# A minibinder against a cyanobacterial transposase family protein

The target is a transposase family protein, or possibly one domain of it, from unclassified Cyanobacteriota.

Target sequence: MASNAQLSLMNEILDLEGLSITHYQISNEIGIVLFIEKIDPTATCIYCGSTTRKLHQNNELTIRDLPWAEKAVYLKINRRQMRCNQCGNKFTEELSYVRKKRTYTERFKTKIIEEVLNSNMKNVAKRNGVSEQEIETMLKDLGQ

Starting binder: QHKRMSSKERLEYRRRRLQRMLADLEEVVDEVENEDHKITAAKMYKVTYKEQSKDFVIELFVKVLEIENN

Co-folded model of the target and the binder:
């Protein structure tokens, strides 16, 4: 069970706004898994701009983030689908640190891209435990 | 705007944040329950006493977590 000091230190290291770590797992096979709770229960409707707290669906995501002391770090985060009280539309909340349909944070993508510039895709993929296909997707994001 | 902190204010913010991280790390080391692991964690903390950077805090913290979850 994680202590208050452990959780406080983890949150300082993670440094993502509006999130709090509730617990963790660590193993030699996987690395570090951080279980994340979003602090703010409200979201702004992308269609009409009003604020809602009405949850339609919770979707758990596993997202690769920057390593801690060379151990892989994964975030288990809930991405909420909300329902607007004003217009009735459903929308998926936006997360600033991860692009839609991606399983890695934008800062992890930046790290990978920088490593490719100083090496090659095969070495970077092996070193980071990602596929060359994922790296191609990251590079394609830059072209947009 | 809240993004207009001076260079001195940004440096002081970083220093206070690091001090909090170091205090939390010391408490984490003190909380290790296994006596052999507690001695190991204490040694690791003392080795980094002179090198108080974010990177060293993270490195030691991960090692302490590994000790606790061996």
């Amino acid at each position: 069970m994680a202590s208050n000091a452990q959780l406080s230190l983890m949150n300082e290291i993670l440094d993502l706004e509006g999130l709090s770590i509730t617990h963790y797992q660590i193993s030699n096979e996987i690395g570090i898994v951080l279980f994340i709770e979003k602090i703010d229960p409200t979201a702004t409707c992308i269609y009409c701009g009003s604020t809602t707290r009405k949850l339609h669906q919770n979707n758990e995501l596993t997202i690769r983030d920057l390593p801690w002391a060379e151990k892989a770090v994964y975030l288990k985060i809930n991405r909420r689908q909300m329902r607007c009280n004003q217009c009735g539309n459903k929308f998926t909340e936006e997360l600033s640190y991860v692009r839609k349909k991606r399983t890695y944070t934008e800062r992890f993508k930046t790290k990978i891209i920088e490593e490719v510039l100083n090496s090659n895709m095969k070495n970077v993929a092996k070193r980071n435990g990602v596929s060359e296909q994922e790296i191609e997707t990251m590079l394609k994001d830059l072209g947009q | 705007q809240h993004k207009r902190m001076s260079s001195k204010e940004r440096l002081e913010y970083r220093r206070r944040r690091l001090q909090r991280m170091l205090a939390d790390l010391e408490e984490v080391v003190d909380e290790v329950e296994n006596e052999d692991h507690k001695i190991t964690a204490a040694k690791m903390y003392k080795v980094t006493y002179k090198e108080q950077s974010k990177d060293f805090v993270i490195e030691l913290f991960v090692k302490v977590l590994e000790i606790e979850n061996n």

All structures and outcomes here are computed predictions, and none has been tested by experiment.

## Step 1: R17S + A42S

R17, on binder helix 1, forms salt bridges with target E12 and D15 and hydrogen-bonds to the E12 backbone. A42, on helix 2, has no lasting target contact. The modelled interface deteriorates sharply, and the binder cannot be placed reliably. Serine lacks arginine's reach and charge, but either mutation could be responsible.

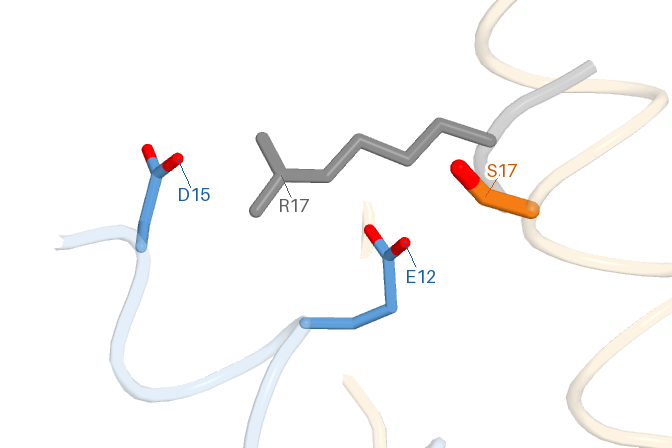
R17S overlaid on the earlier pose near target E12 and D15, with the old side chain gray, the new one orange and target residues blue. These views use one predicted model apiece and draw its polar contacts as dashes; some don't hold up in repeat predictions, and the text doesn't count them.

## Step 2: V28N + I58D

Binder V28 rests against target A5 and Q6, while I58, on helix 3, lies against target I13 and W68. The pair is predicted to be very harmful, leaving no dependable binding mode. Both mutations put polar groups at hydrophobic contacts, and burying aspartate's charge is probably costly.

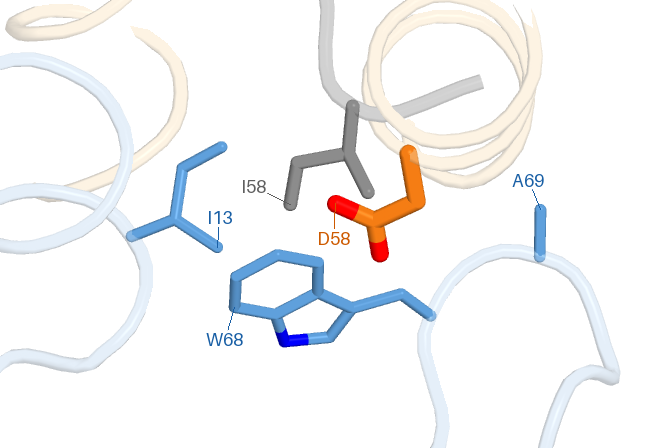
I58D beside target I13, W68 and A69.

## Step 3: R17A + E31K

Besides R17, this step replaces binder E31, which hydrogen-bonds to target S3. The combination is predicted to be harmless, with no real gain, so the starting design remains the running best. A17 only grazes target E12, K31 finds no steady partner, and binder I58 picks up target A69. The original polar contacts seem dispensable here, so their loss alone is unlikely to explain step 1.

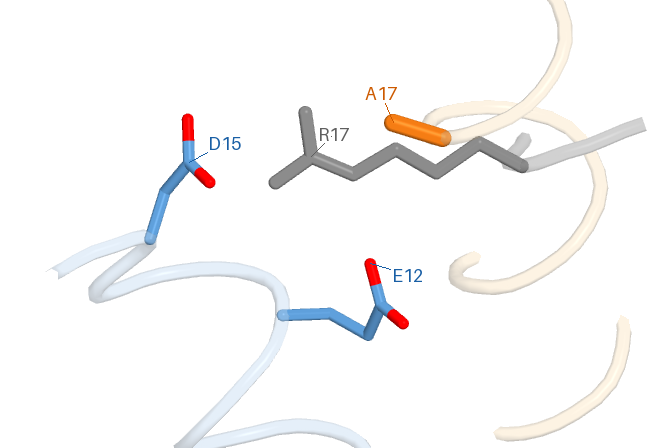
R17A near target E12 and D15.

## Step 4: I58L + V62Y

Binder I58 and V62 both touch target W68, with V62 also reaching target A69 and K71. A large predicted loss follows, with no trustworthy pose. Leucine branches differently from isoleucine and tyrosine is much bulkier than valine, so this patch may be sensitive to shape.

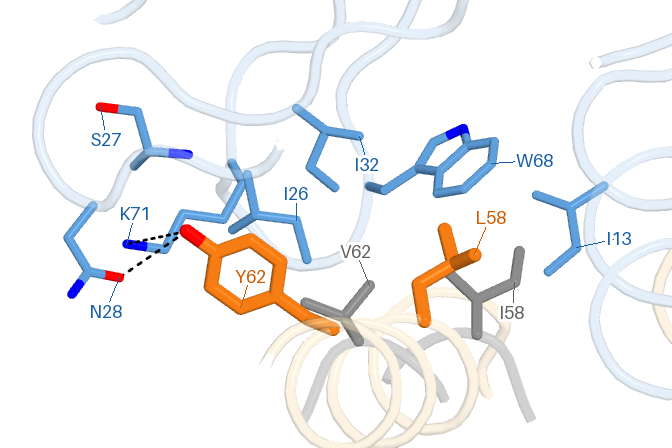
V62Y and I58L among target I13, I26, I32, W68 and K71.

## Step 5: R17K + E66I

R17 keeps its charge as lysine, while isoleucine replaces E66, which sits on binder helix 3 and forms a salt bridge with target K71. The modelled interaction gets much weaker, and the binder's position becomes uncertain. Isoleucine's branching near the backbone may suit this helical site poorly, though the lysine could equally be at fault.

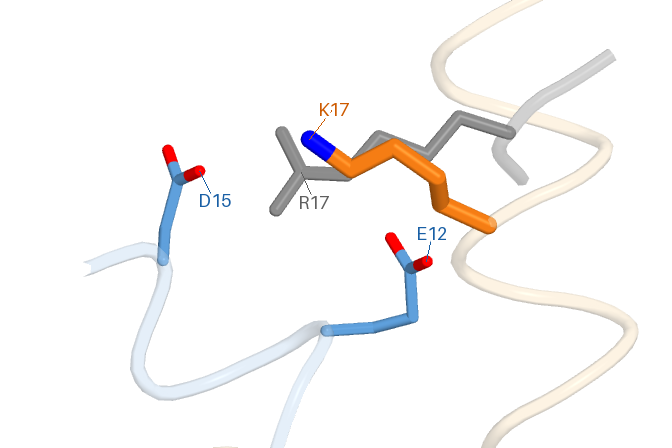
R17K overlaid on the earlier pose, near target E12 and D15.

## Step 6: R17K + E66R

R17K returns, this time with a charge reversal at E66, the partner of target K71. This is predicted to impair binding severely, and no clear arrangement emerges. Repulsion between R66 and target K71 is plausible, but cannot be separated from the effect of R17K.

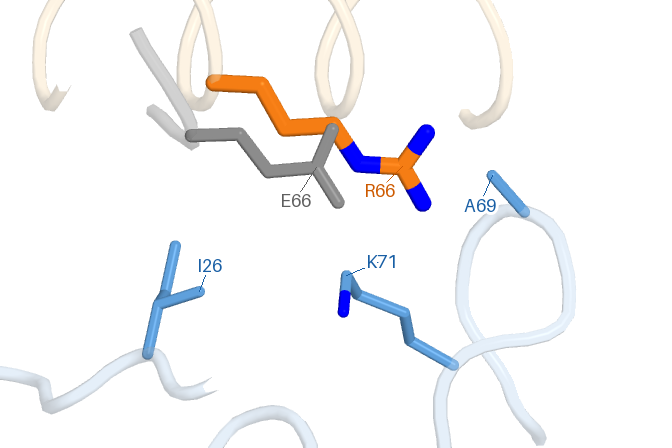
E66R beside target I26, A69 and K71.

## Step 7: E59T + E66K

Binder E59 only brushes target A69, and E66 again trades its attraction to target K71 for a positive charge. The modelled interface deteriorates greatly, with no reliable placement. Together with step 6, this suggests that a cation is unwelcome at position 66, although neither step tests it alone.

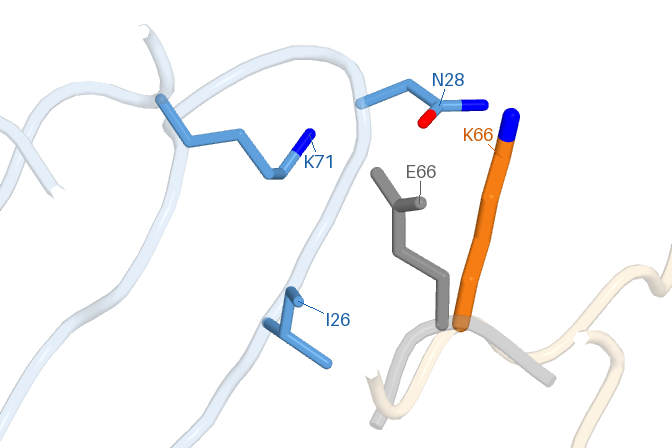
E66K overlaid on the earlier pose, near target I26, N28 and K71.

## Step 8: L25Y + K54R

L25, on binder helix 1, leans on target L9, and K54, on helix 3, has only a glancing contact with target I13. The result is a heavy predicted loss without a well-defined complex. K54R is chemically mild, so I suspect the tyrosine ring crowds the space beside L9.

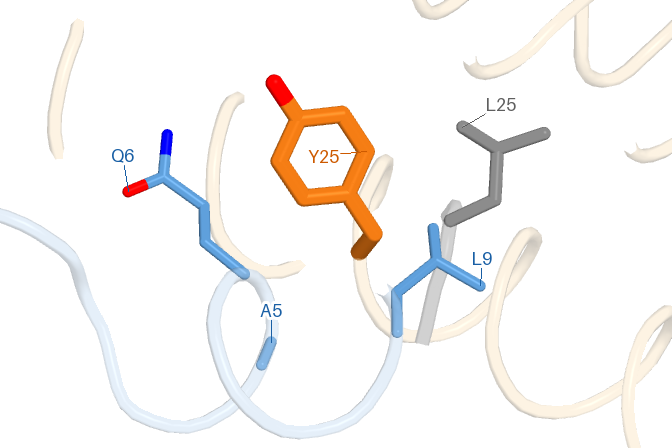
L25Y overlaid on the earlier pose, near target A5, Q6 and L9.

## Step 9: E59D + F61P

Binder E59 is peripheral, whereas F61 nestles among Q6, L9, M10 and I13 on a target helix. These mutations are predicted to be very harmful, and the binder has no settled position. Proline is the likelier cause, since it removes a central aromatic ring and breaks backbone hydrogen bonding within helix 3.

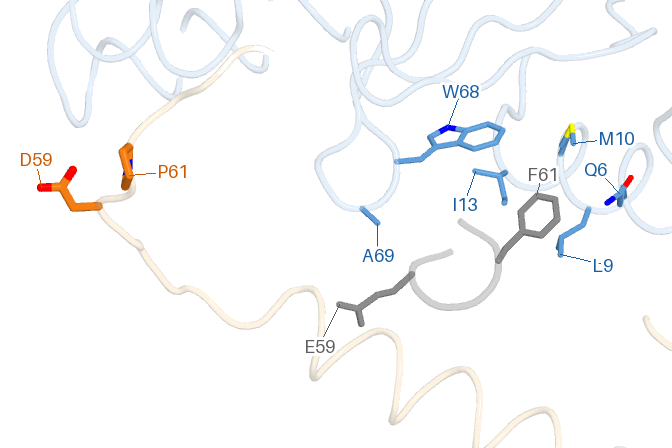
F61P and E59D overlaid on the earlier pose, near target Q6, L9, M10, I13, W68 and A69.

## Step 10: R17N + E31D

Shorter polar residues replace R17, which faces target E12 and D15, and E31, which reaches target S3. The modelled interaction weakens drastically and loses any definite pose. Step 3 tolerated changes at both sites, so lost contacts explain little. Asparagine and aspartate both favor helices poorly, which might unsettle helix 1.

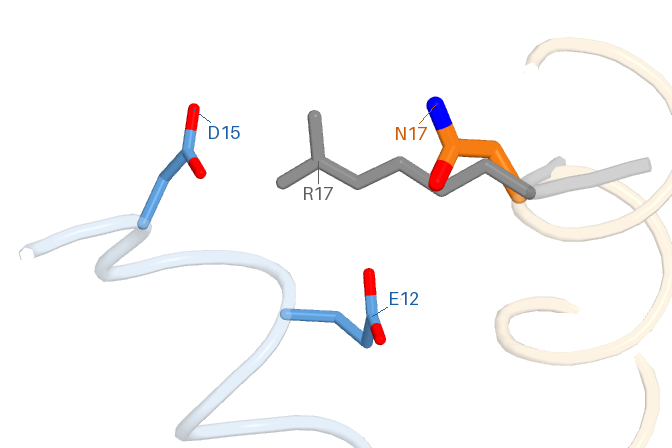
R17N overlaid on the earlier pose, near target E12 and D15.

## Step 11: R17K + E27I

Here R17K accompanies the replacement of binder E27, which lies against target A5. Another large predicted loss results, with no credible placement. Every variant carrying R17K has fared badly, but always with a second mutation, and the contacts do not explain why lysine would do worse than alanine.

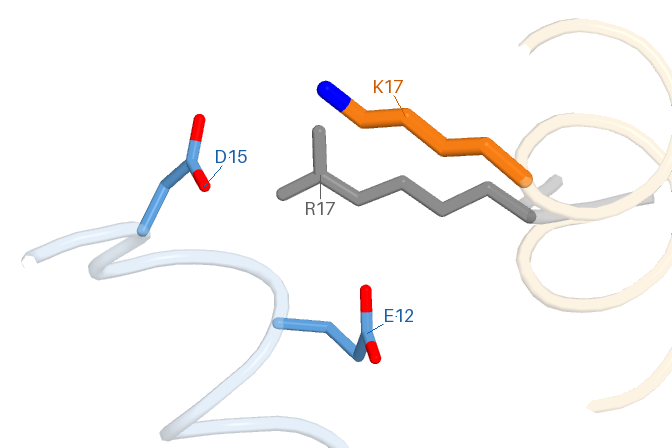
R17K overlaid on the earlier pose, with target E12 and D15.

## Step 12: E66L + N69S

E66 pairs with target K71, and binder N69 hydrogen-bonds to target Y24 while touching target I26, both strand residues. The pair is predicted to impair binding greatly, leaving the pose unresolved. Serine may be too short to preserve N69's contacts, though this step alone cannot apportion the damage.

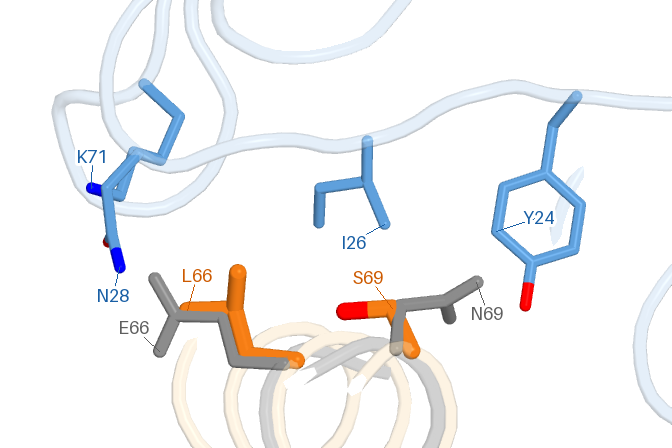
E66L and N69S near target Y24, I26, N28 and K71.

## Step 13: D24W + V62A

Binder D24 hydrogen-bonds to target S8 and touches L9, while V62 covers target W68, A69 and K71. The modelled interface becomes far poorer, and no pose can be trusted. Alanine may leave a gap beside W68, or tryptophan may be too bulky at position 24.

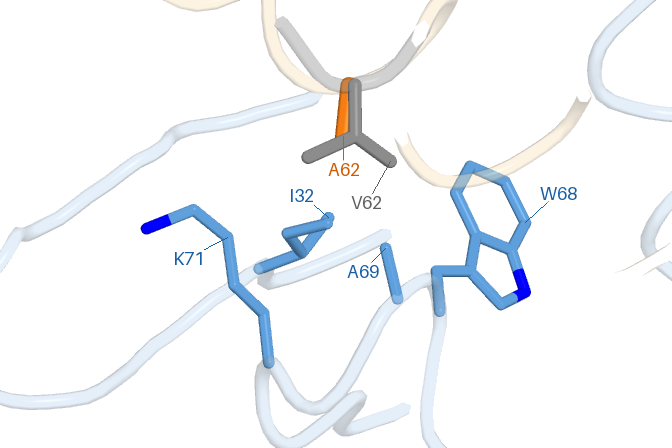
V62A near target I32, W68, A69 and K71.

## Step 14: E27N + L65V

Binder E27 touches target A5, and L65 sits against target M10 and Y24. The modelled interaction gets far weaker, with no convincing docking. Valine probably falls short of the surface that leucine covers, and both new residues are less comfortable in a helix.

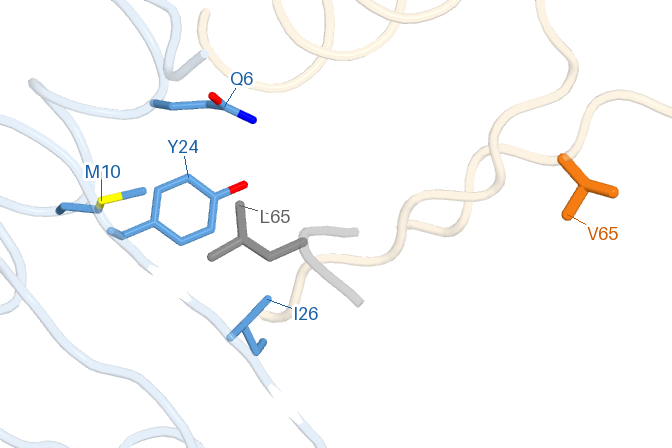
L65V overlaid on the earlier pose, near target Q6, M10, Y24 and I26.

## Step 15: E9Q + D24Y

E9, on binder helix 1, has no steady target contact, and D24 meets target S8 and L9. The pair is predicted to be helpful and becomes the running best.

Q9 also stays clear of the target. The new tyrosine gives up the hydrogen bond but spreads across target S8, L9 and E12. Binder Y13 now hydrogen-bonds to target D15, and R17 to the backbone of target I13. Meanwhile R17 loses its salt bridge to target E12, and binder E68 its hydrogen bond to target Q6. The ring's broader coverage of the target helix probably drives the gain, though E9Q may contribute indirectly.

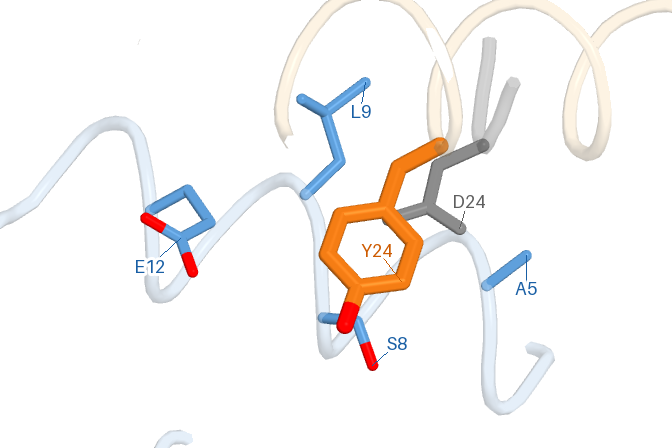
D24Y beside target A5, S8, L9 and E12.

## Step 16: M21F + L25A

In the running best, which now carries E9Q + D24Y, binder M21 touches target L9, E12 and I13, and L25 also meets L9. The change brings a large predicted loss.

F21 retains only L9, and A25 loses steady contact. Binder Y13 no longer lies against target D15, and R17 loses the target I13 backbone. Binder E59 gains target A69 and E68 regains target Q6, but these do not compensate. A rigid ring and a methyl group probably fit around L9 less well than methionine and leucine do.

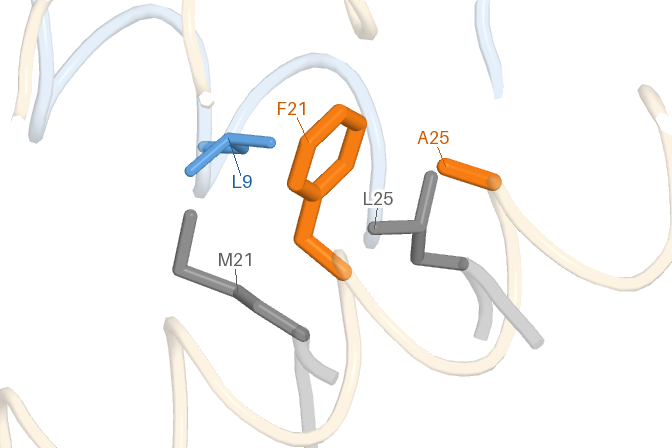
M21F and L25A near target L9, with the old binder overlaid on the new pose.

## Step 17: K54P + E66L

Binder K54 has no persistent target contact in the running best, and E66 still pairs with target K71. The modelled interface improves, and both mutations are kept.

P54 makes no steady contact either. L66 exchanges the salt bridge for a hydrophobic contact with target I26, which binder L65 now also reaches. Binder E68 recovers its hydrogen bond to target Q6, while M21 loses target I13 and V62 loses target K71. Better burial of I26 is a likely reason, though proline could help by shaping the backbone. Since E66L also appeared in step 12, N69S looks more suspect there, although the backgrounds differ.

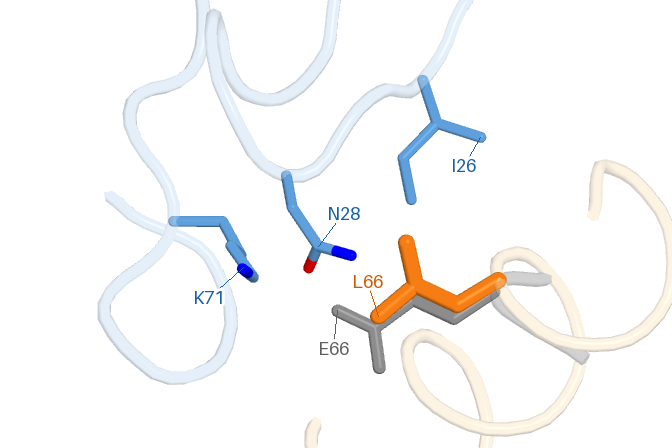
E66L beside target I26, N28 and K71.

## The final design

The best design overall carries E9Q + D24Y + K54P + E66L. Its predicted interface is confidently placed and far better than the starting one.

Final binder: QHKRMSSKQRLEYRRRRLQRMLAYLEEVVDEVENEDHKITAAKMYKVTYKEQSPDFVIELFVKVLLIENN

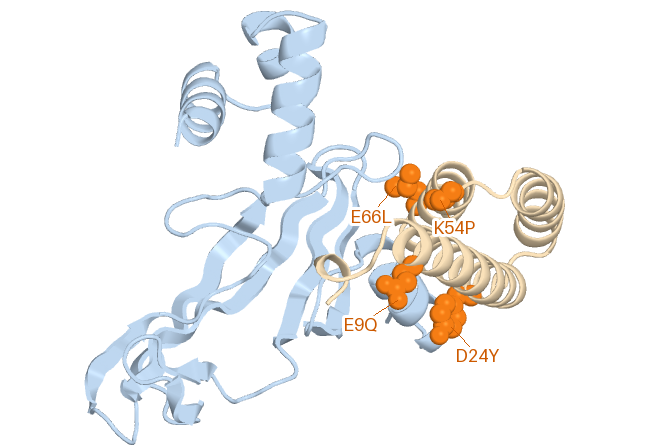
The final complex, with the target pale blue, the binder pale orange and the side chains that differ from the start as orange spheres.

## What this target wants from a binder

The predictions favor close hydrophobic coverage of the target helix around L9, M10 and I13. Binder helix 1 supplies M21, L25, V28 and a tyrosine at 24, and helix 3 supplies the central F61. Medium-sized aliphatic residues, binder I58 and V62, suit target W68. Leucines at 65 and 66 suit target I26, an arrangement that appears preferable to the salt bridge with K71.

Polar residues line the rim. Binder Y13, R17 and R20 engage the acidic target pair E12 and D15, binder E68 reaches target Q6, and N69 hydrogen-bonds to target Y24. The contacts of binder R17 and E31 seem less essential, though only one replacement pair was tolerated.

Because mutations always came in pairs, the cautions are inferences. The predictions argue against polar residues at 28 and 58, resizing 21, 25, 62 or 65, proline at 61, positive charge at 66 and a shorter side chain at 69.